# Designing a minibinder against an RPB6 homolog

The chemical problem at this site on a eukaryotic RPB6 homolog is to cover a largely nonpolar helical surface bordered by charged side chains. Burying nonpolar groups is generally favorable, while taking a charge out of water is costly unless it finds a partner.

Target sequence: MADDEDYDAGDMDDGDYNDDDDQMEEEPEVENHDDDQPIQLIEPSQMQPSTDRVTTPFMTKYERARVLGTRALQIAMGAPVMVELEGESDPLEIARKELKEQKIPIIIRRYLPDGSFEDWGIEELHVTDW

Starting three-helix binder: SEAEAEFRLYLQDPEFIRLLKEFDEDHREIQAEAAAAGPGPESEREIERKMEEAIRRMLRKLREILRRKRAQ

Computed backbone of the complex, before any changes:
């Protein structure tokens, strides 16, 4: 009975803390990453740098598919390839290699619910394969 | 960069613009199906397969467009 304080006080370490506090907030809305057209692909020259981004630093699987499709189209139309090819000739395979090396020259514009946006370069996003 | 500028000229062609819009619509439909189907490893593999198929379909249409433009 004398030690009641002890256990409660420690809960400040709480795991909740490190839900990457802001990811959940953004994730619910952007879980809507999957929603209706929340992203636009733009040219690197149109990118607006931002230092106060609130969306996840991970590329979503839907962003990955959109980027790969658009890049494969560009490569098929004659865009310069940004990686060394080792026999690849399929534009989609080439785009996947570029993504793995994070050399795709496309910027992802993520729109937020309030109408503002964040511009992300492919090299700034973490790509995971789970 | 010059190569990107030349590529940009092709993007002004209405056939290519329409092709990209069709792909974006397919992509949105697949996302909506994924949201309705719910989570699961099998569902996710199926979604990824559908997205790759949409990309392949777009690339086939592009190849046909390019072939027609060269023949004309």
């Amino acid at each position: 009975m004398a030690d009641d304080e002890d256990y409660d006080a420690g809960d400040m370490d709480d795991g909740d803390y490190n839900d990457d506090d802001d990811q959940m907030e953004e994730e619910p809305e952007v879980e809507n990453h999957d929603d209706d057209q929340p992203i636009q692909l733009i040219e690197p020259s149109q990118m607006q740098p931002s230092t106060d981004r609130v969306t996840t630093p991970f590329m979503t699987k839907y962003e990955r598919a959109r980027v790969l499709g658009t890049r494969a189209l560009q490569i098929a139309m004659g865009a310069p390839v940004m990686v060394e090819l080792e026999g690849e000739s399929d534009p989609l395979e080439i785009a996947r290699k570029e993504l793995k090396e994070q050399k795709i020259p496309i910027i992802i514009r993520r729109y937020l619910p309030d109408g503002s946006f964040e511009d992300w370069g492919i090299e700034e996003l973490h790509v995971t394969d789970w | 960069s010059e190569a990107e500028a030349e590529f940009r000229l092709y993007l002004q062609d209405p056939e290519f613009i329409r092709l990209l819009k069709e792909f974006d619509e397919d992509h949105r439909e697949i996302q909506a199906e994924a949201a309705a189907a719910g989570p699961g490893p099998e569902s996710e593999r199926e979604i990824e397969r559908k997205m790759e198929e949409a990309i392949r379909r777009m690339l086939r249409k592009l190849r046909e467009i390019l072939r027609r433009k060269r023949a004309q």

All structures and outcomes here are computed rather than measured, with binding changes reflecting how a structure prediction model rates each interface. Each mutant is made from, and compared with, the best design so far, called the template.

1. Q: Binder E44 grazes target K61, while E52 rests on target L92 and forms a salt bridge with R96. What does E44F+E52H do? A: Computed binding goes down sharply, and the model cannot place the binder reliably. Losing the salt bridge may contribute, but neither swap is tested alone.

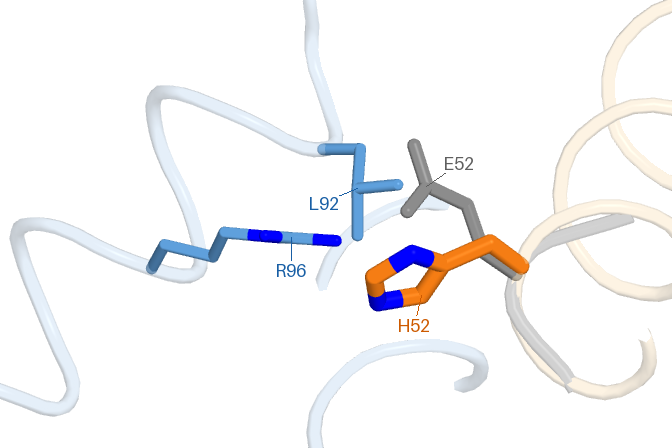
E52H is laid onto the earlier pose near target L92 and R96, with the old side chain gray, the new one orange and target residues blue. Throughout, dashed lines are the polar contacts of just the one model drawn; the description keeps to bonds found in a majority of the models.

2. Q: Binder E48 pairs with target R64, and I55 lies against target L68, G69 and L92. How does E48D+I55A fare? A: It is superior by the score and becomes the template. D48 pairs with both target K61 and R64, A55 only brushes target G69 and L92, and binder A34 leaves target Y62. Added charge pairing or reduced crowding could explain the gain.

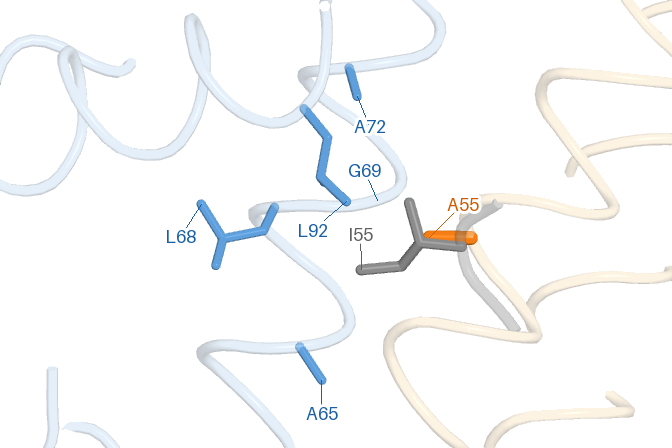
I55A is shown with target L68, G69 and L92.

3. Q: Binder F23 meets target R66 and G69, and M58 covers target G69 and L73. What follows from F23Y+M58K? A: Computed binding is about level, so the template stays. Y23 hydrogen-bonds to the backbone of target A65 and touches G69 and L73, while binder K58 keeps the L73 contact. The retained ring and lysine's hydrocarbon stem may be adequate substitutes.

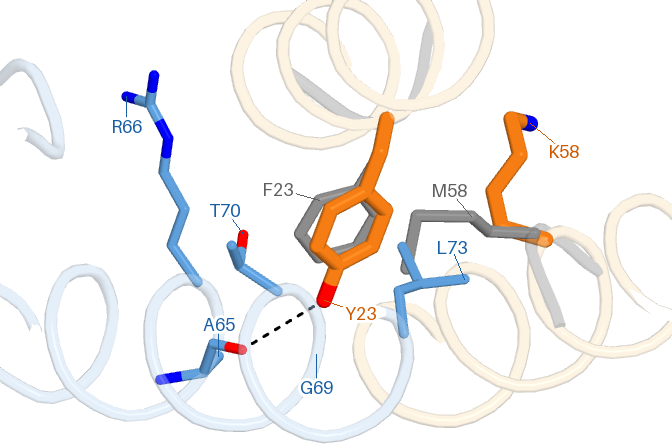
F23Y+M58K is shown near target A65, G69 and L73, with the old binder laid onto the new pose.

4. Q: With binder F23 against target R66 and G69, and E44 just reaching target K61, what does F23E+E44K do? A: The mutant is far less likely to bind, by the model, and has no dependable pose. Burying a carboxylate in place of the ring is a plausible cost, though E44K may contribute.

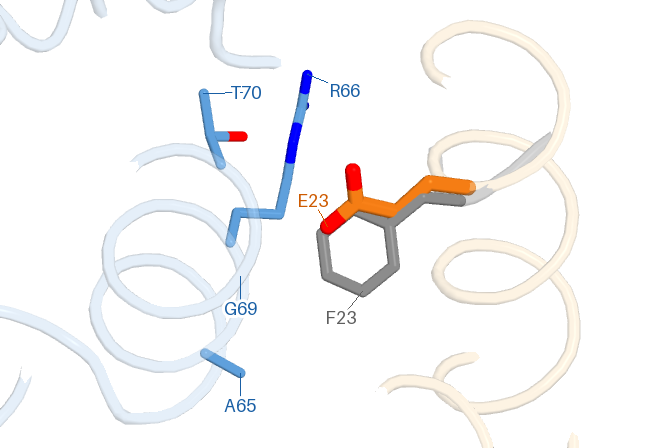
F23E is laid onto the earlier pose beside target R66 and G69.

5. Q: Binder E44 skims target K61, and L59 sits on target A72. What comes of E44Q+L59V? A: The pair is expected to hurt badly, leaving the binder's placement uncertain. Valine may be too short to fill leucine's space, but its effect is not isolated.

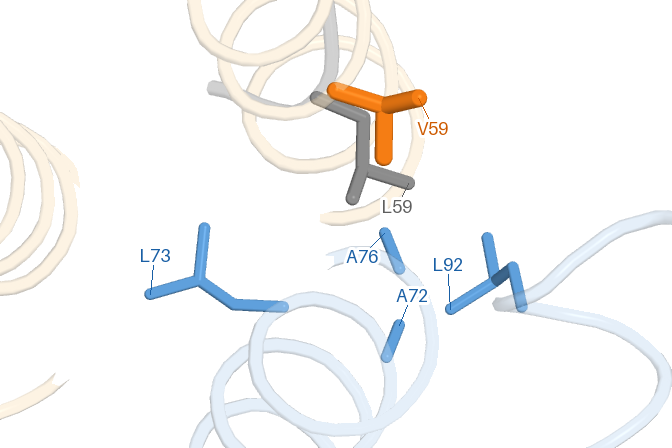
L59V is laid onto the earlier pose near target A72, L73 and A76.

6. Q: Binder Q31 leans on target Y62, and L59 on target A72. How does Q31D+L59R compare? A: It is far inferior by the score, and no trustworthy arrangement emerges. Both swaps put charge at packing contacts, where shedding water is probably costly.

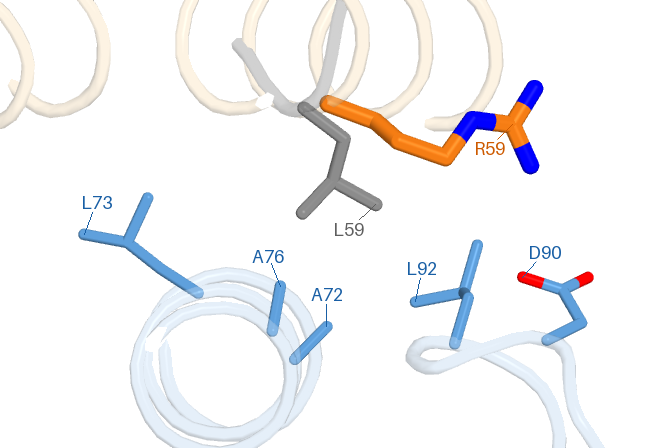
L59R is laid onto the earlier pose near target A72, D90 and L92.

7. Q: Binder F23 contacts target R66 and G69, and L59 contacts target A72. What happens with F23H+L59V? A: Computed binding goes down steeply, without a reliable pose. The recurrence of L59V casts suspicion on it, although histidine's smaller, more polar ring could also weaken packing.

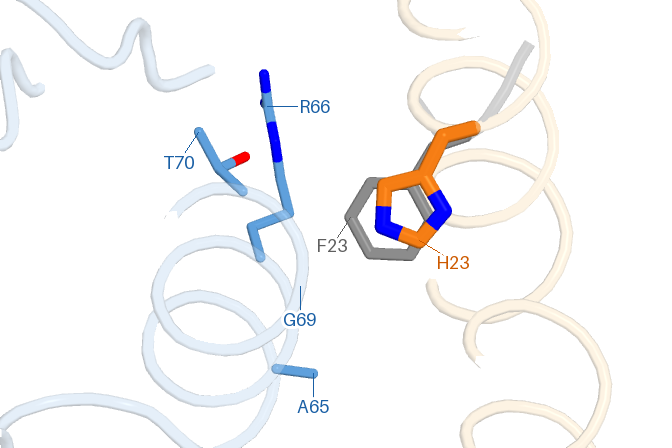
F23H is laid onto the earlier pose beside target R66 and G69.

8. Q: Binder R56 pairs with target D90 and lies on L92, close to the positive target R96. What does R56E do? A: This swap is expected to hurt. E56 hardly reaches target L92, the salt bridge disappears, and binder E4 and H27 lose their holds on target P80 and Y62, respectively. Arginine's pairing and packing apparently outweigh the nearby repulsion.

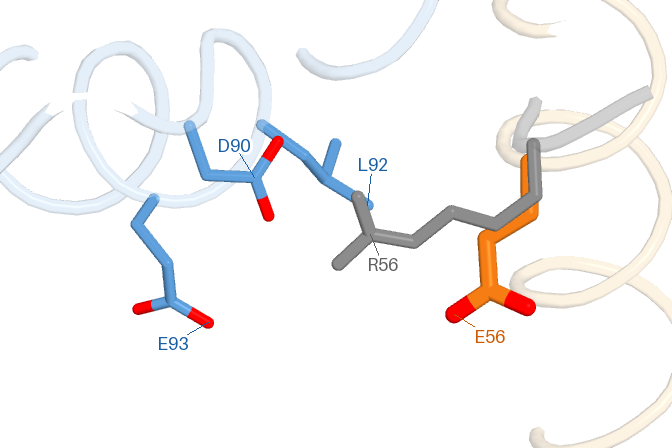
R56E is shown with target D90, L92 and E93.

9. Q: Binder A3 grazes target G78, and M51 nestles against target Y62 and A65. How does A3S+M51L fare? A: Computed binding goes up, and both swaps enter the template. The new residues keep the same partners, so the contacts do not explain the gain. Leucine's lower flexibility might help, but neither swap can take sole credit.

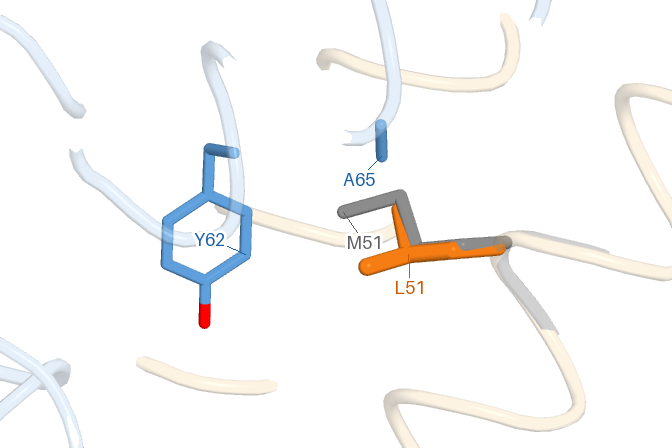
M51L is shown by target Y62 and A65, with the old binder laid onto the new pose.

10. Q: Binder L59 rests on target A72. What is the effect of L59F? A: By the model, binding is much less likely. The binder shifts, F59 merely brushes target P91, and binder E52 and R56 lose their salt bridges to target R96 and D90. The ring probably fits poorly, suggesting that shape matters here as well as nonpolar character.

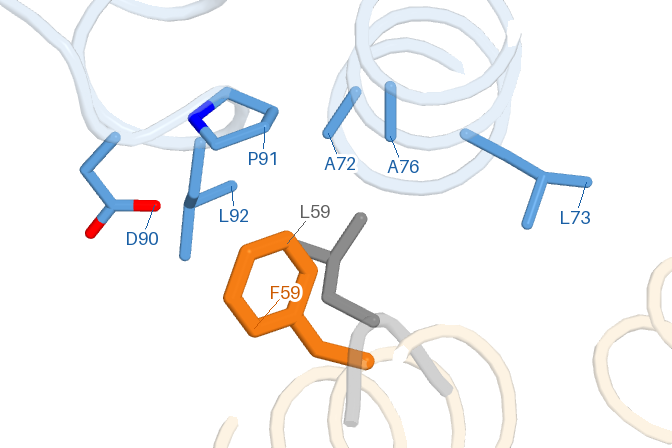
L59F is shown with target A72, P91 and L92.

11. Q: Binder F7 spans target Q74, M77, G78 and A79, while L51 meets target Y62 and A65. What does F7I+L51V do? A: The mutant is greatly inferior by the score and cannot be positioned with confidence. Both replacements are smaller and branch near the backbone, so either may fall short of its partners.

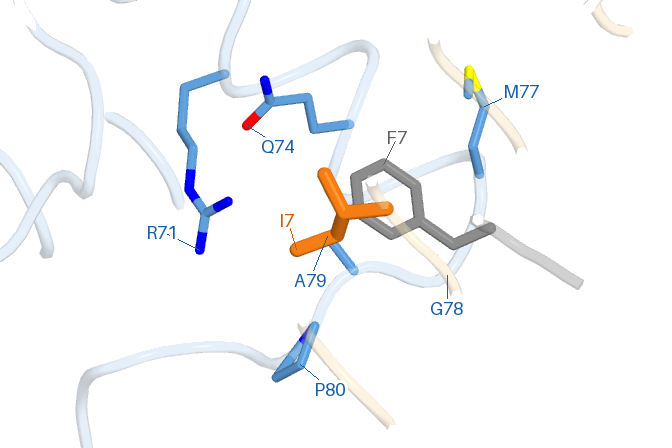
F7I is laid onto the earlier pose near target Q74, M77, G78 and A79.

12. Q: Binder R28 lightly touches target D36, and loop residue P39 has no consistent target partner. What about R28Y+P39N? A: The score is essentially unchanged, and neither swap is kept. Y28 lies against target P38 and hydrogen-bonds to R66, while binder N39 remains unengaged. Extra contacts need not improve predicted binding.

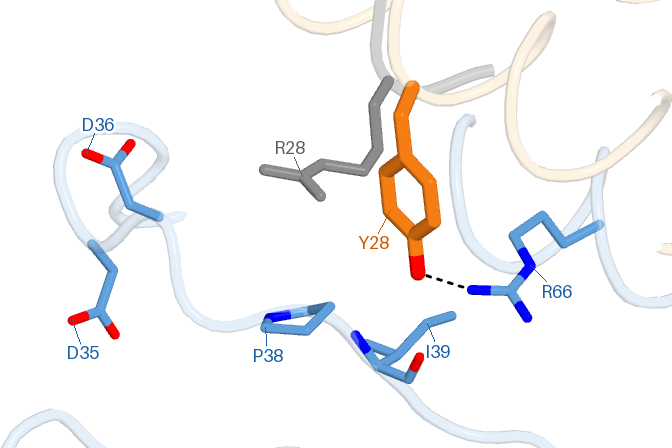
R28Y is shown with target D36, P38 and R66.

13. Q: Binder I47 touches target Y62, and binder L62 lies against target L73, A76 and M77. How does I47V+L62Q compare? A: It is about as likely to bind, by the model, and the template stands. The pose moves, yet both residues keep their partners, suggesting some tolerance at these positions.

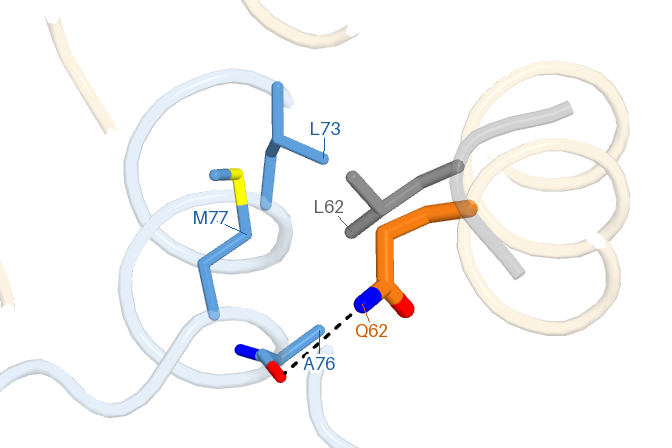
L62Q is shown with target L73, A76 and M77.

14. Q: Binder M58 covers target G69 and L73. What does M58A do? A: The swap is expected to help and is carried forward. A58 retains the contact with target L73, the binder shifts, and its L59 gains packing against target L73 and P91. Less bulk may let the helix settle more favorably.

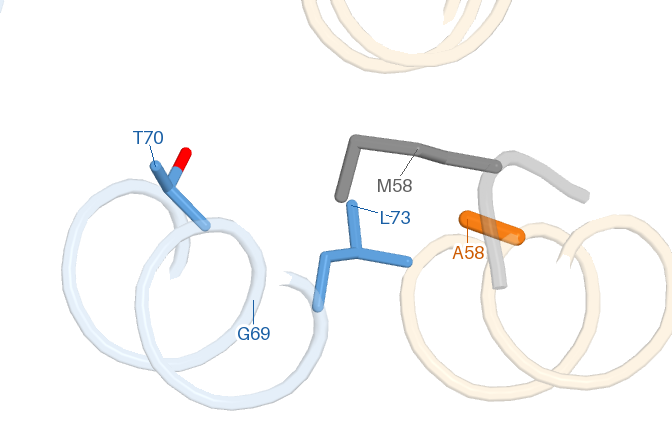
M58A is shown with target G69, T70 and L73.

15. Q: Binder F7 lies across target Q74, M77, G78 and A79, and L51 against target Y62 and A65. What follows from F7Y+L51V? A: Computed binding goes far down. Y7 keeps the ring's partners, but V51 loses target Y62. Binder H27 also loses its hydrogen bond to that residue's backbone, and binder F23 leaves target R66. These contacts suggest that valine is the problem, without proving it.

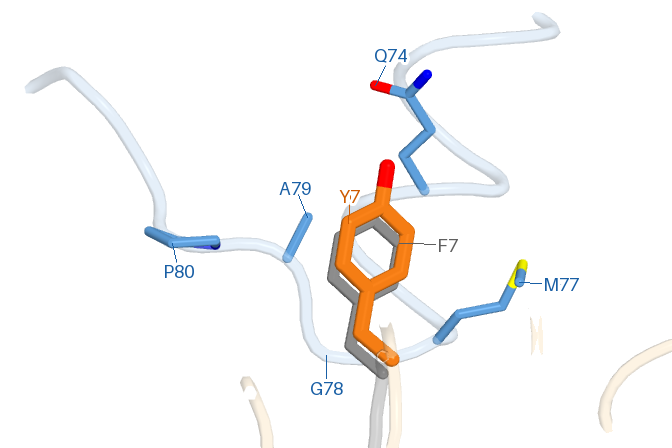
F7Y is shown with target Q74, M77, G78 and A79.

16. Q: Binder E4 rests on target P80, and D48 pairs with target K61. How does E4Q+D48L fare? A: It is inferior by the score. Both positions keep their partners, but L48 offers only packing. Binder E44 takes over the salt bridge, and binder F7 loses target G78. The substitute bridge may not fully compensate, though E4Q could also matter.

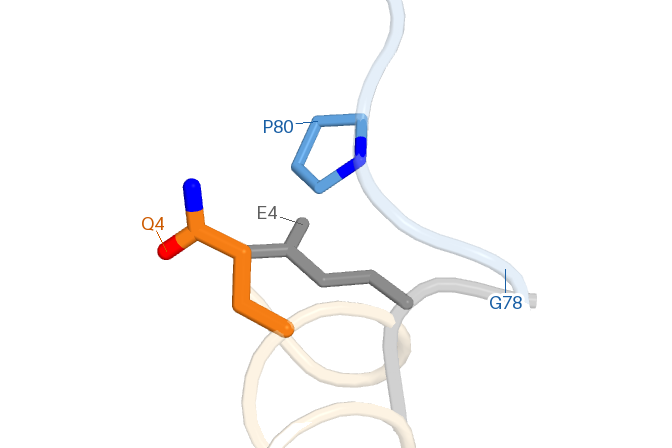
E4Q is shown with target G78 and P80.

17. Q: Binder A58 touches target L73. What happens with A58W? A: This swap is expected to hurt severely. W58 reaches target G69 as well as L73, but binder D24, H27 and L59 lose contacts with target R66, Y62 and P91, respectively. The large ring probably props the surfaces apart, consistent with the gain from alanine.

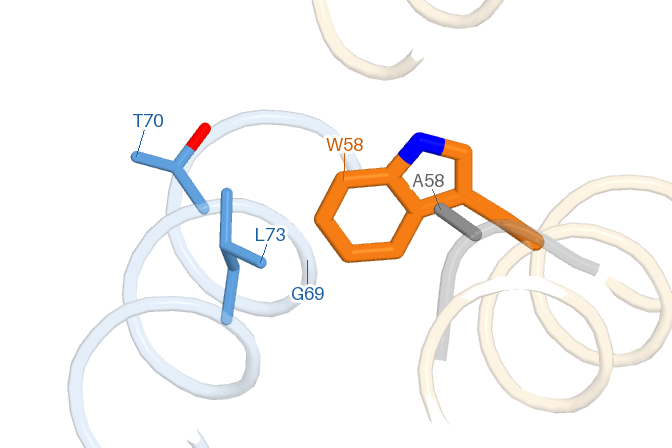
A58W is shown with target G69, T70 and L73.

18. Q: Binder E4 meets target P80, while E52 lies on target L92 and pairs with R96. What does E4L+E52W do? A: Computed binding goes down. L4 still meets target P80, and W52 lies against target L92 and R96 without a salt bridge. Packing may be a poor replacement for charge pairing here, although the swaps are not separated.

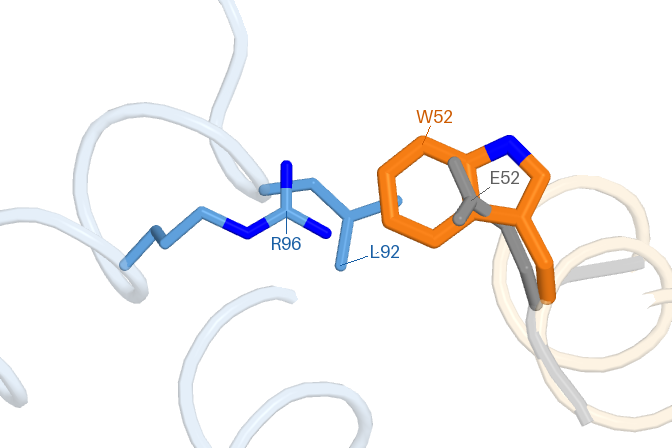
E52W is shown by target L92 and R96, with the old binder laid onto the new pose.

19. Q: Binder F7 covers target Q74, M77, G78 and A79. What does F7Y do alone? A: Computed binding holds about steady, and the template is retained. Y7 keeps the same partners, so the hydroxyl seems tolerated. This points to L51V as the likely source of the large loss in mutant 15.

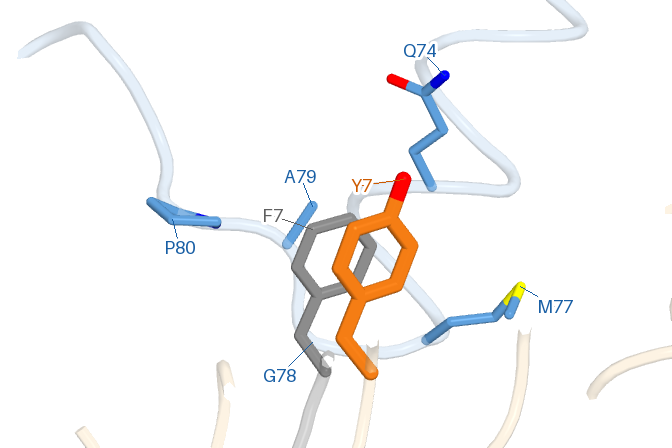
F7Y is shown beside target Q74, M77, G78 and A79.

The best design carries A3S+E48D+M51L+I55A+M58A. It is far superior to the start by the score, and the model is confident in its interface.

Final sequence: SESEAEFRLYLQDPEFIRLLKEFDEDHREIQAEAAAAGPGPESEREIDRKLEEAARRALRKLREILRRKRAQ

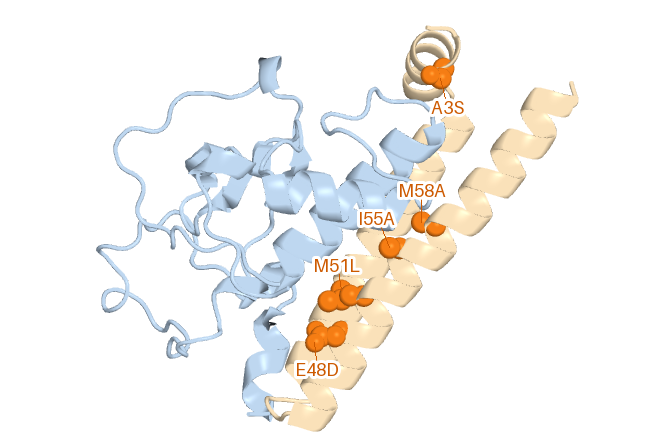
The final complex shows the target in pale blue and the binder in pale orange, with side chains that differ from the start as orange spheres.

The predictions favor a closely fitted nonpolar center. Binder F7 covers the target patch around M77, and F23 lies over target R66 and G69. Tyrosine appears acceptable at either position, though at 23 it is tested only alongside another swap. Leucine is favored at binder 51, against target Y62 and A65, and at binder 59, against target A72, L73 and P91. Between them, alanine suits binder 58 and possibly 55, whose gain comes together with E48D.

Around this center, the model favors complementary charges: binder D24, D48, E52 and R56 pair with target R66, K61, R96 and D90, respectively. Binder H27 hydrogen-bonds to the backbone of target Y62, a contact lost in several inferior mutants, although neither H27 nor D24 is itself swapped.

In the binder, the predictions argue most clearly against tryptophan at 58, phenylalanine at 59, valine at 51 and charge reversal at 56. Paired swaps suggest, less firmly, avoiding isoleucine at 7, glutamate or histidine at 23, valine or arginine at 59, and removal of the acids at 48 and 52.